Mutations in a minibinder against a PfkB carbohydrate kinase domain

Target, from a Micrococcales carbohydrate kinase PfkB domain-containing protein: MVVVGDVMLDRDVDGTVERLSPDGPAPVLDVTGTRESPGGAGLAALLCAGSGARATLVAPVAVDEAGHRLTAGLTGRVDLLALPHRGATCTKTRVRSQAQPGS

Starting minibinder, 88 residues: MEFEVVEGGYSAEDYRAAFEAILNRPDLLPPGPRIIIVIVNPEDPDIRRAIEDFIEELRRIARRRGANFTLEVIHSDDGTLIRHVDIR

A model of the two together, with the target as the first chain:
């Protein structure tokens, strides 16, 4: 099986909103956790490999911090054929915030 | 509260480079493989053209070798099937 296309670094950022900015209405997020994992074509390849199929992922990967994290998450799990990418690594960041639980 | 930000993405040039790498690796194209294209921006006309050119090259390979391929294009956000092509 060959998987090709937009490989990205998924980030999940959890936090709480404890205060408002003194200069405006924008909330201030206190980050409590961050998780990163391969997304897009990377996730598709991991899912194929997890089902027992041999998956080769063909994707341009940038030489940047996000690209290194992507490569680290894929190496040894799928057959990665990484190509040069001139731009920055694609990222998908999901931010979740809850008010601090009170009593 | 939650929100999502997507930054970056591949240009048509990036897709063409990846497709060329596949076409230059005949060990990746045995008879009957599934090929999955995961795409952020399916409406970009240059990316759509790059995908059409790739399909045509695969069709030539299929005819030359007596092979067939299954190609699917899916959206990166949720895996929604955009296109399914049987190539032979």
């Amino acid at each position: 099986m060959v998987v090709v296309g937009d490989v990205m670094l998924d980030r999940d950022v959890d936090g709480t909103v404890e205060r408002l900015s003194p200069d405006g209405p924008a909330p201030v997020l206190d980050v409590t956790g961050t998780r990163e994992s391969p997304g897009g074509a990377g996730l598709a390849a991991l899912l194929c490999a997890g089902s027992g199929a041999r998956a080769t992922l063909v994707a341009p990967v940038a030489v940047d911090e996000a690209g290194h994290r992507l490569t680290a998450g894929l190496t040894g799990r799928v057959d990665l054929l990484a190509l040069p990418h001139r731009g920055a690594t694609c990222t998908k960041t999901r931010v979740r915030s809850q008010a601090q639980p009170g009593s | 509260m939650e929100f999502e930000v997507v930054e970056g993405g591949y240009s048509a040039e990036d897709y063409r480079a990846a497709f060329e790498a596949i076409l230059n690796r005949p060990d990746l194209l045995p008879p009957g493989p599934r090929i999955i294209i995961v795409i952020v921006n399916p409406e970009d006309p240059d990316i759509r053209r790059a995908i059409e050119d790739f399909i045509e090259e695969l069709r030539r390979i299929a005819r030359r070798r007596g092979a067939n391929f299954t190609l699917e294009v899916i959206h990166s956000d949720d895996g929604t099937l955009i296109r399914h092509v049987d190539i032979r």

The site has three parts. The binder's first strand pairs with the target strand from Thr91 to Ser97, which displays the positively charged Lys92, Arg94 and Arg96. Its second strand pairs with the target's Val2 to Asp6. Its first helix and nearby loops cover a largely hydrophobic surface that includes the target's Val4, Val58, Pro60 and Leu83.

All structures and binding changes here come from computation, not from laboratory measurement. Each design mutates the current lead, initially the starting minibinder, and its mutations are carried forward only if it is predicted to bind better.

In this binder, E4Q is predicted to leave binding about the same. Glu4, on the first strand, forms salt bridges with the target's Lys92 and Arg94, whereas the neutral glutamine only rests against Arg94. The charge pairing looks well matched but appears dispensable.

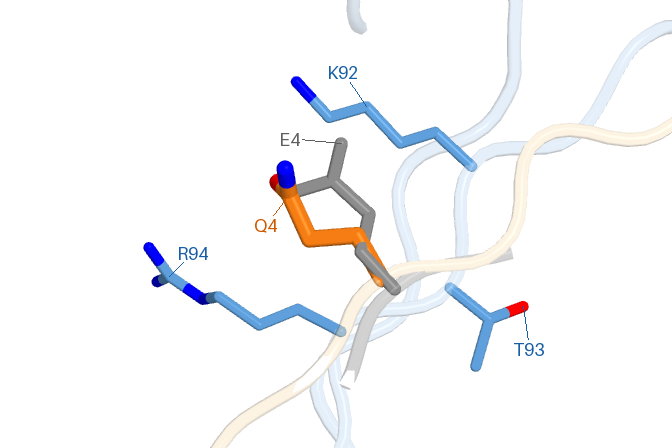
E4Q beside the target's Lys92, Thr93 and Arg94, with the old side chain gray, the new one orange and target residues blue. These views use one predicted model apiece and draw its polar contacts as dashes; the text counts only contacts that most of the models share.

Compared with the current lead, the design carrying E2R and F3L shows no real change in predicted affinity. Arg2 replaces a salt bridge to the target's Arg96 with two positive charges close together. Leu3 loses the phenylalanine's packing on the target's Val95 but keeps the backbone hydrogen bond. Intact strand pairing may be why both are tolerated.

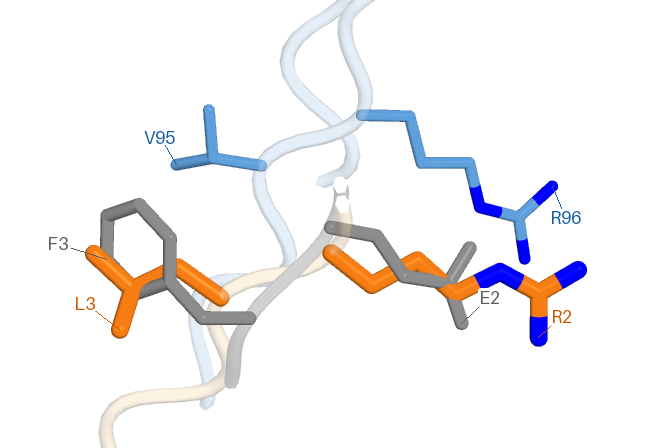
E2R and F3L with the target's Val95 and Arg96.

Predicted affinity after V6Q and A21D is essentially unchanged. On the first strand, Val6 lies against the target's Lys92, which glutamine only grazes. In the helix, Asp21 sits on the target's Leu83 as alanine does, although a charge is a poor partner for leucine. The binder's Arg25 and Leu28 also reach the target's Leu81, with no net benefit.

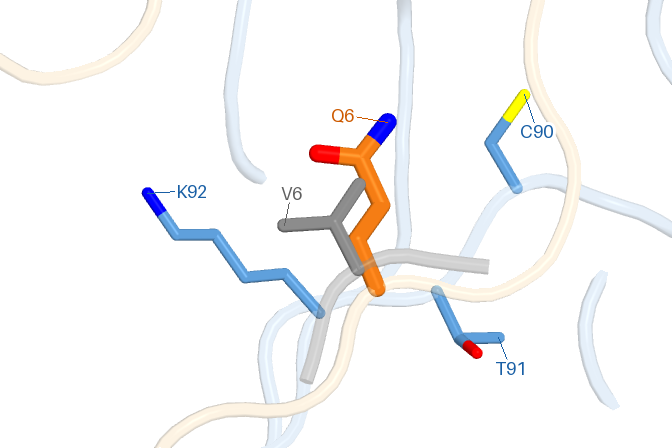
V6Q near the target's Cys90, Thr91 and Lys92.

Y10H is expected to make binding neither stronger nor weaker. The binder's loop residue Tyr10 touches the target's Gly5, Asp6, Pro60 and His85, with hydrogen bonds to Asp6 and the Pro60 backbone. The smaller histidine keeps only the packing on Asp6. The binder's Asp14 and Tyr15 gain packing on Pro60 and Asp6 respectively, which may compensate.

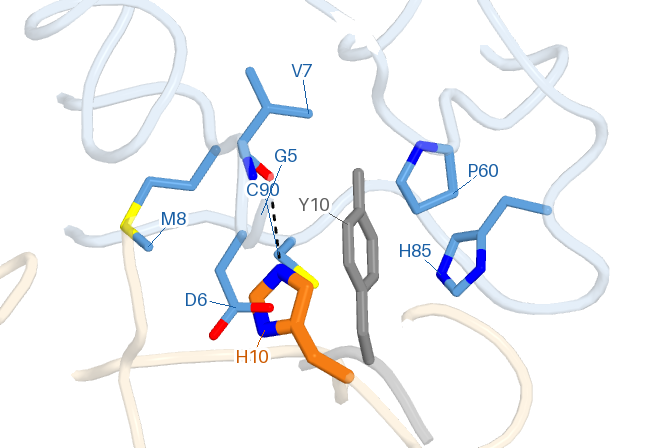
Y10H among target residues including Gly5, Asp6, Pro60 and His85.

In this binder, M1G boosts predicted binding, and the design becomes the current lead. The binder's Met1, at the tip of the first strand, both packs on the target's Ser97 and shares a backbone hydrogen bond with it. Glycine keeps only that bond. The contacts do not explain the gain, though a long, greasy side chain may be of little use beside a small polar residue.

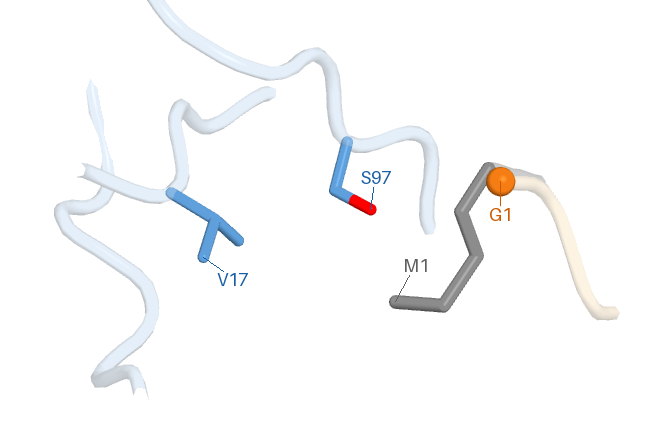
M1G with the target's Val17 and Ser97.

Against the current lead, the design with E7D shows about the same modelled affinity. At the other end of the first strand, glutamate and the shorter aspartate make the same backbone hydrogen bond with the target's Thr91. That bond does not depend on side-chain length.

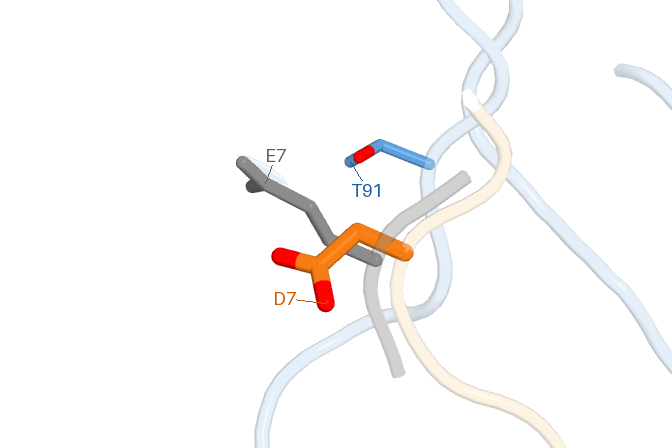
E7D beside the target's Thr91.

Predicted affinity after P33E is improved, and this design takes over as the current lead. Pro33, in the loop just before the binder's second strand, has no lasting contact with the target. Glutamate packs against the target's Met1 and hydrogen-bonds to its backbone. A flexible residue able to make polar contacts probably helps secure this end of the strand pair.

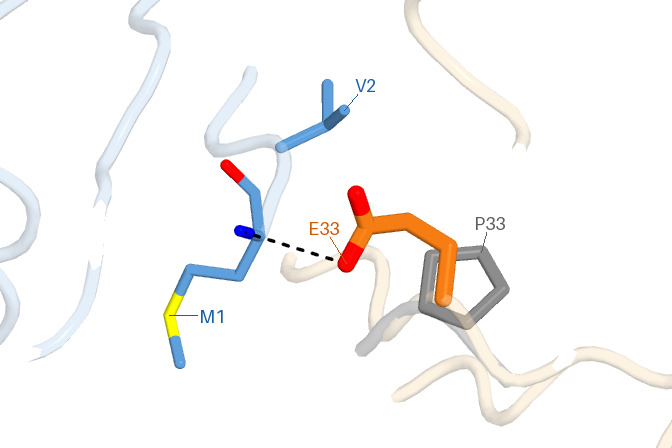
P33E next to the target's Met1 and Val2.

There is reason to expect that E2K makes little difference to binding. In the current lead, Glu2 lies against the target's Arg94 and Arg96 and forms a salt bridge with Arg94. Lysine gives up these contacts and only brushes the target's Val95, while the binder's Glu4 gains packing on Arg94. Lysine may escape repulsion by staying clear of the arginines.

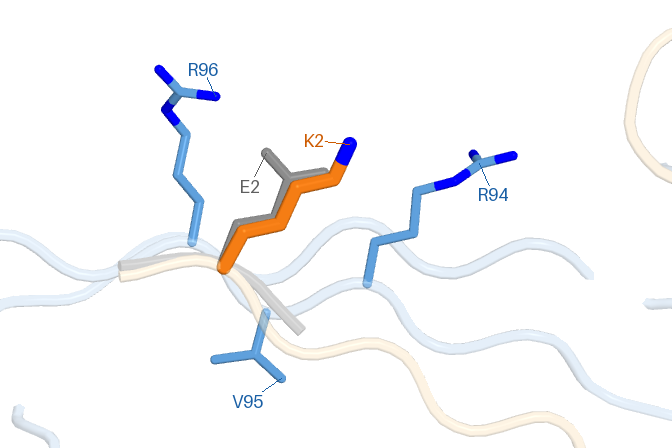
E2K with the target's Arg94, Val95 and Arg96.

In this binder, E4F does not noticeably alter predicted binding. Phenylalanine cannot form the glutamate's salt bridges, but it packs on the same target residues, Lys92 and Arg94, whose long side chains offer a ring some nonpolar surface. As with glutamine, position 4 seems to manage without a charge.

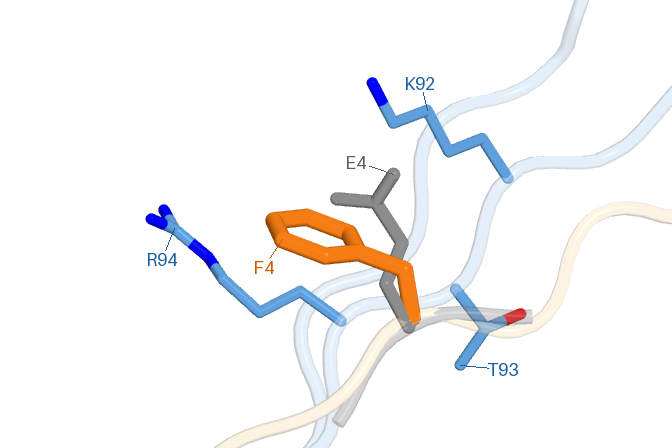
E4F against the target's Lys92, Thr93 and Arg94.

Relative to the current lead, the design carrying I35V and D77S shows no clear change in computed affinity. On the second strand, isoleucine and valine alike make only glancing contact with the target's Val2 and Val4. Ser77, in a binder loop, loses the aspartate's salt bridge to the target's Lys92. The binder's Glu4 also pairs with that lysine, which may soften the loss.

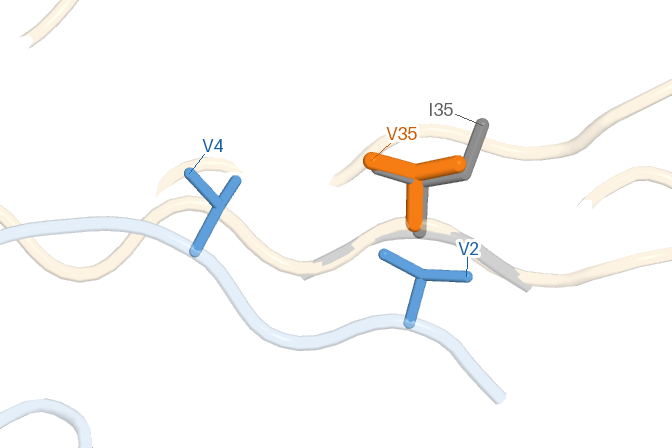
I35V near the target's Val2 and Val4.

Expected affinity after A18P and D77N is about the same. In the helix, proline turns the alanine's slight contact with the target's Val4, Val58 and Leu83 into real packing, though prolines tend to strain helices. Asn77 drops the salt bridge to the target's Lys92. The binder's Glu4 also loses its bridge to Arg94, and Tyr10 shifts toward the target's Val7 and Cys90. Gains and losses may cancel.

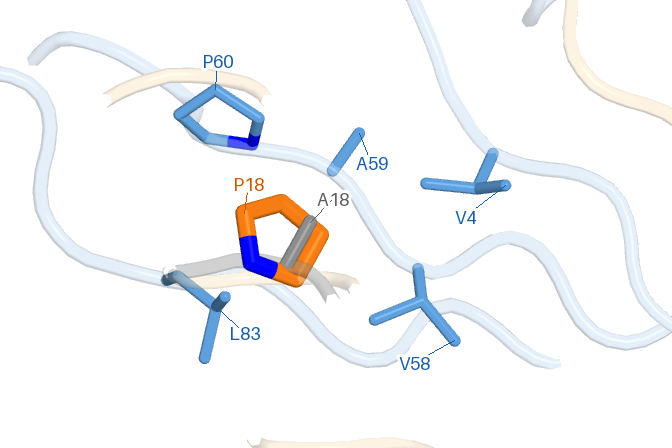
A18P with the target's Val4, Val58, Ala59, Pro60 and Leu83.

Together, Y15Q and V40S are expected to make binding stronger, and both pass into the current lead. In the helix, Gln15 hydrogen-bonds to the target's Asp6, as tyrosine does. In the loop after the second strand, Val40 merely packs on Asp6, whereas serine hydrogen-bonds to it through both backbone and side chain. The binder's Tyr10 also trades its Gly5 packing and its hydrogen bonds to Asp6 and Pro60 for packing on the target's Cys90 and a bond to the Val7 backbone. More polar surroundings plausibly suit the Asp6 carboxylate, but neither mutation can be credited alone.

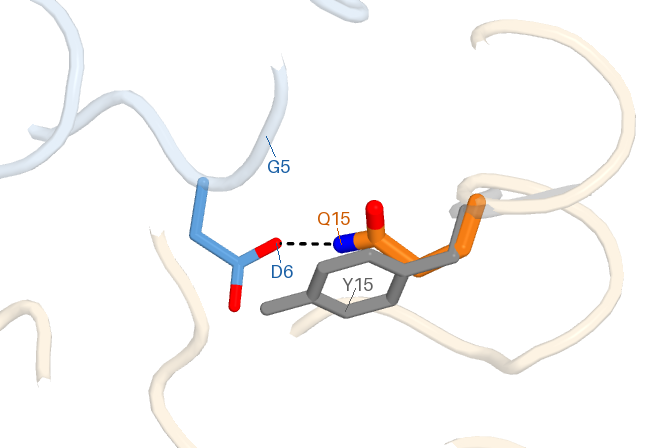
Y15Q beside the target's Gly5 and Asp6.

In this binder, V38F reduces predicted binding and is not kept. Val38, on the second strand, shares backbone hydrogen bonds with the target's Val4 and Asp6 and packs on its Gly40 and Ala41. Phenylalanine retains all of this and also reaches the target's Val3 and Ala44. The added contact does not account for the loss; one possibility is that the ring crowds the space against the target's helix.

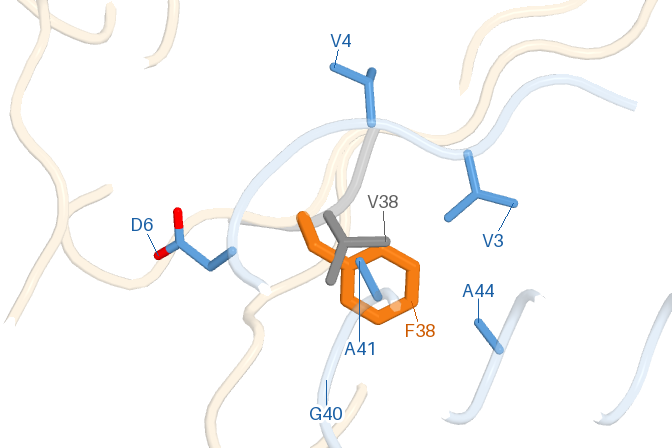
V38F among the target's Val3, Val4, Asp6, Gly40, Ala41 and Ala44.

Compared with the current lead, the design with A18G shows no appreciable change in predicted affinity. Like alanine, glycine in this helix position only skims the target's Val4, Val58 and Leu83, so there is little packing to lose.

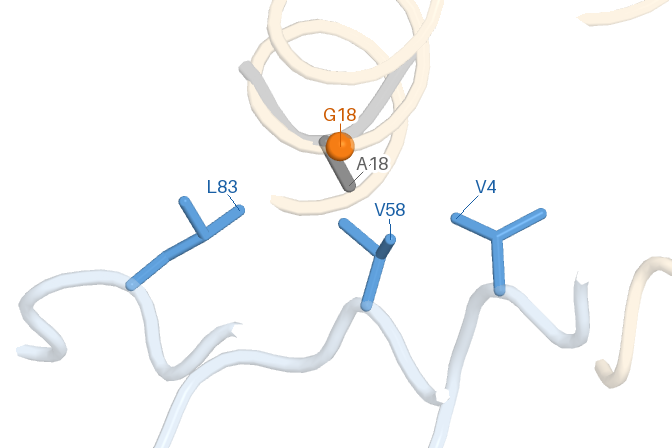
A18G over the target's Val4, Val58 and Leu83.

Modelled affinity after Q15R and N41R is roughly unchanged. Arg15 converts the glutamine's hydrogen bond with the target's Asp6 into a salt bridge. In the binder's loop, Asn41 lightly touches Asp6, while Arg41 finds no consistent partner. Adding positive charge near this aspartate brings no evident advantage in this combination.

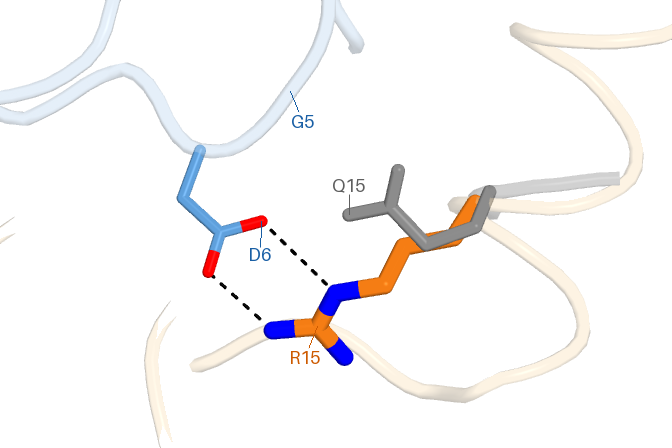
Q15R with the target's Gly5 and Asp6.

There is reason to expect that E2L with V38A leaves binding much as it is. Leu2 loses the salt bridge to the target's Arg94 and makes only faint contact with Val95 and Arg96. Ala38 keeps the backbone bonds and the packing on the target's Ala41, while the binder's Ser76 picks up the Gly40 contact that it gives up. Position 38 seems to accept a smaller side chain more readily than a larger one.

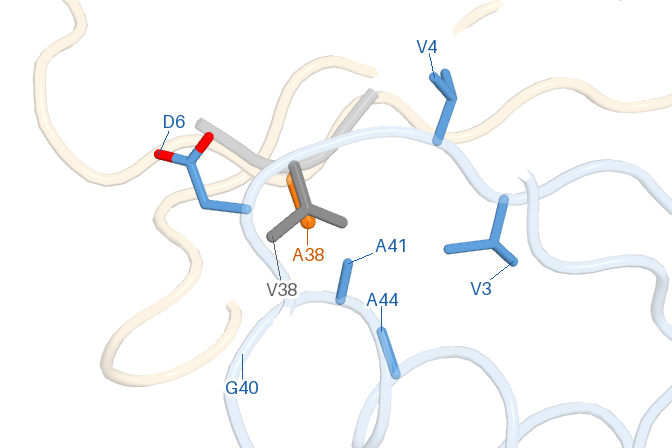
V38A with target residues including Val4, Asp6, Gly40 and Ala41.

In this binder, E2Q has no clear effect on predicted binding. Glutamine still rests on the target's Arg96 but loses the packing and salt bridge with Arg94. Together with the arginine, lysine and leucine variants, this suggests that position 2 is permissive.

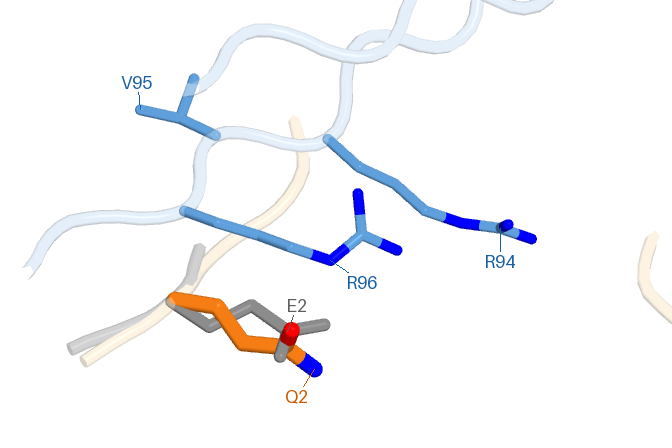
E2Q beside the target's Arg94, Val95 and Arg96.

The best design overall carries M1G, P33E, Y15Q and V40S. It is predicted to bind far better than the starting minibinder, and its interface is modelled with confidence.

Its sequence: GEFEVVEGGYSAEDQRAAFEAILNRPDLLPPGERIIIVISNPEDPDIRRAIEDFIEELRRIARRRGANFTLEVIHSDDGTLIRHVDIR

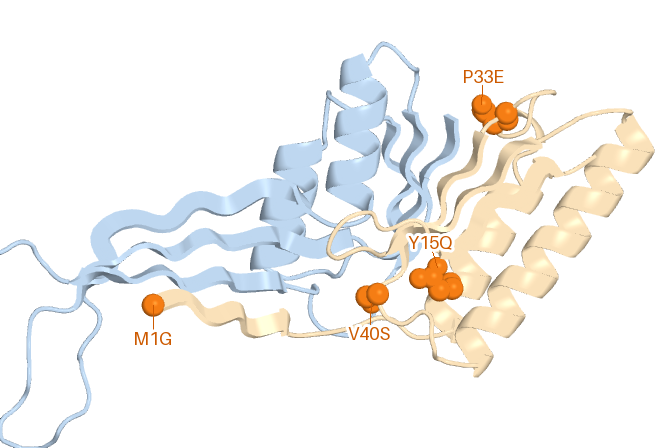
The whole final complex, with the target pale blue, the binder pale orange and side chains that differ from the start as orange spheres.

The predictions favor a binder that pairs backbones with both target strands, using positions 1, 3, 5 and 7 along Thr91 to Ser97 and positions 34, 36 and 38 along Val2 to Asp6. The binder's Phe19, Ile22 and Ile37 supply hydrophobic packing on the target's Val4, with Ile22 also covering Val2 and Val58, although these positions remain untested.

Among side chains, the predictions favor glycine at binder position 1, glutamate at 33 to engage the target's Met1, and the combination of Gln15 and Ser40 as hydrogen-bond donors to the target's Asp6. Position 38 is best kept small, as valine or alanine, and a bulky ring there is the thing to avoid. Acidic residues at 2, 4 and 77 complement the target's basic strand, but each can be replaced at little predicted cost, and extra contacts or salt bridges do not by themselves promise a gain.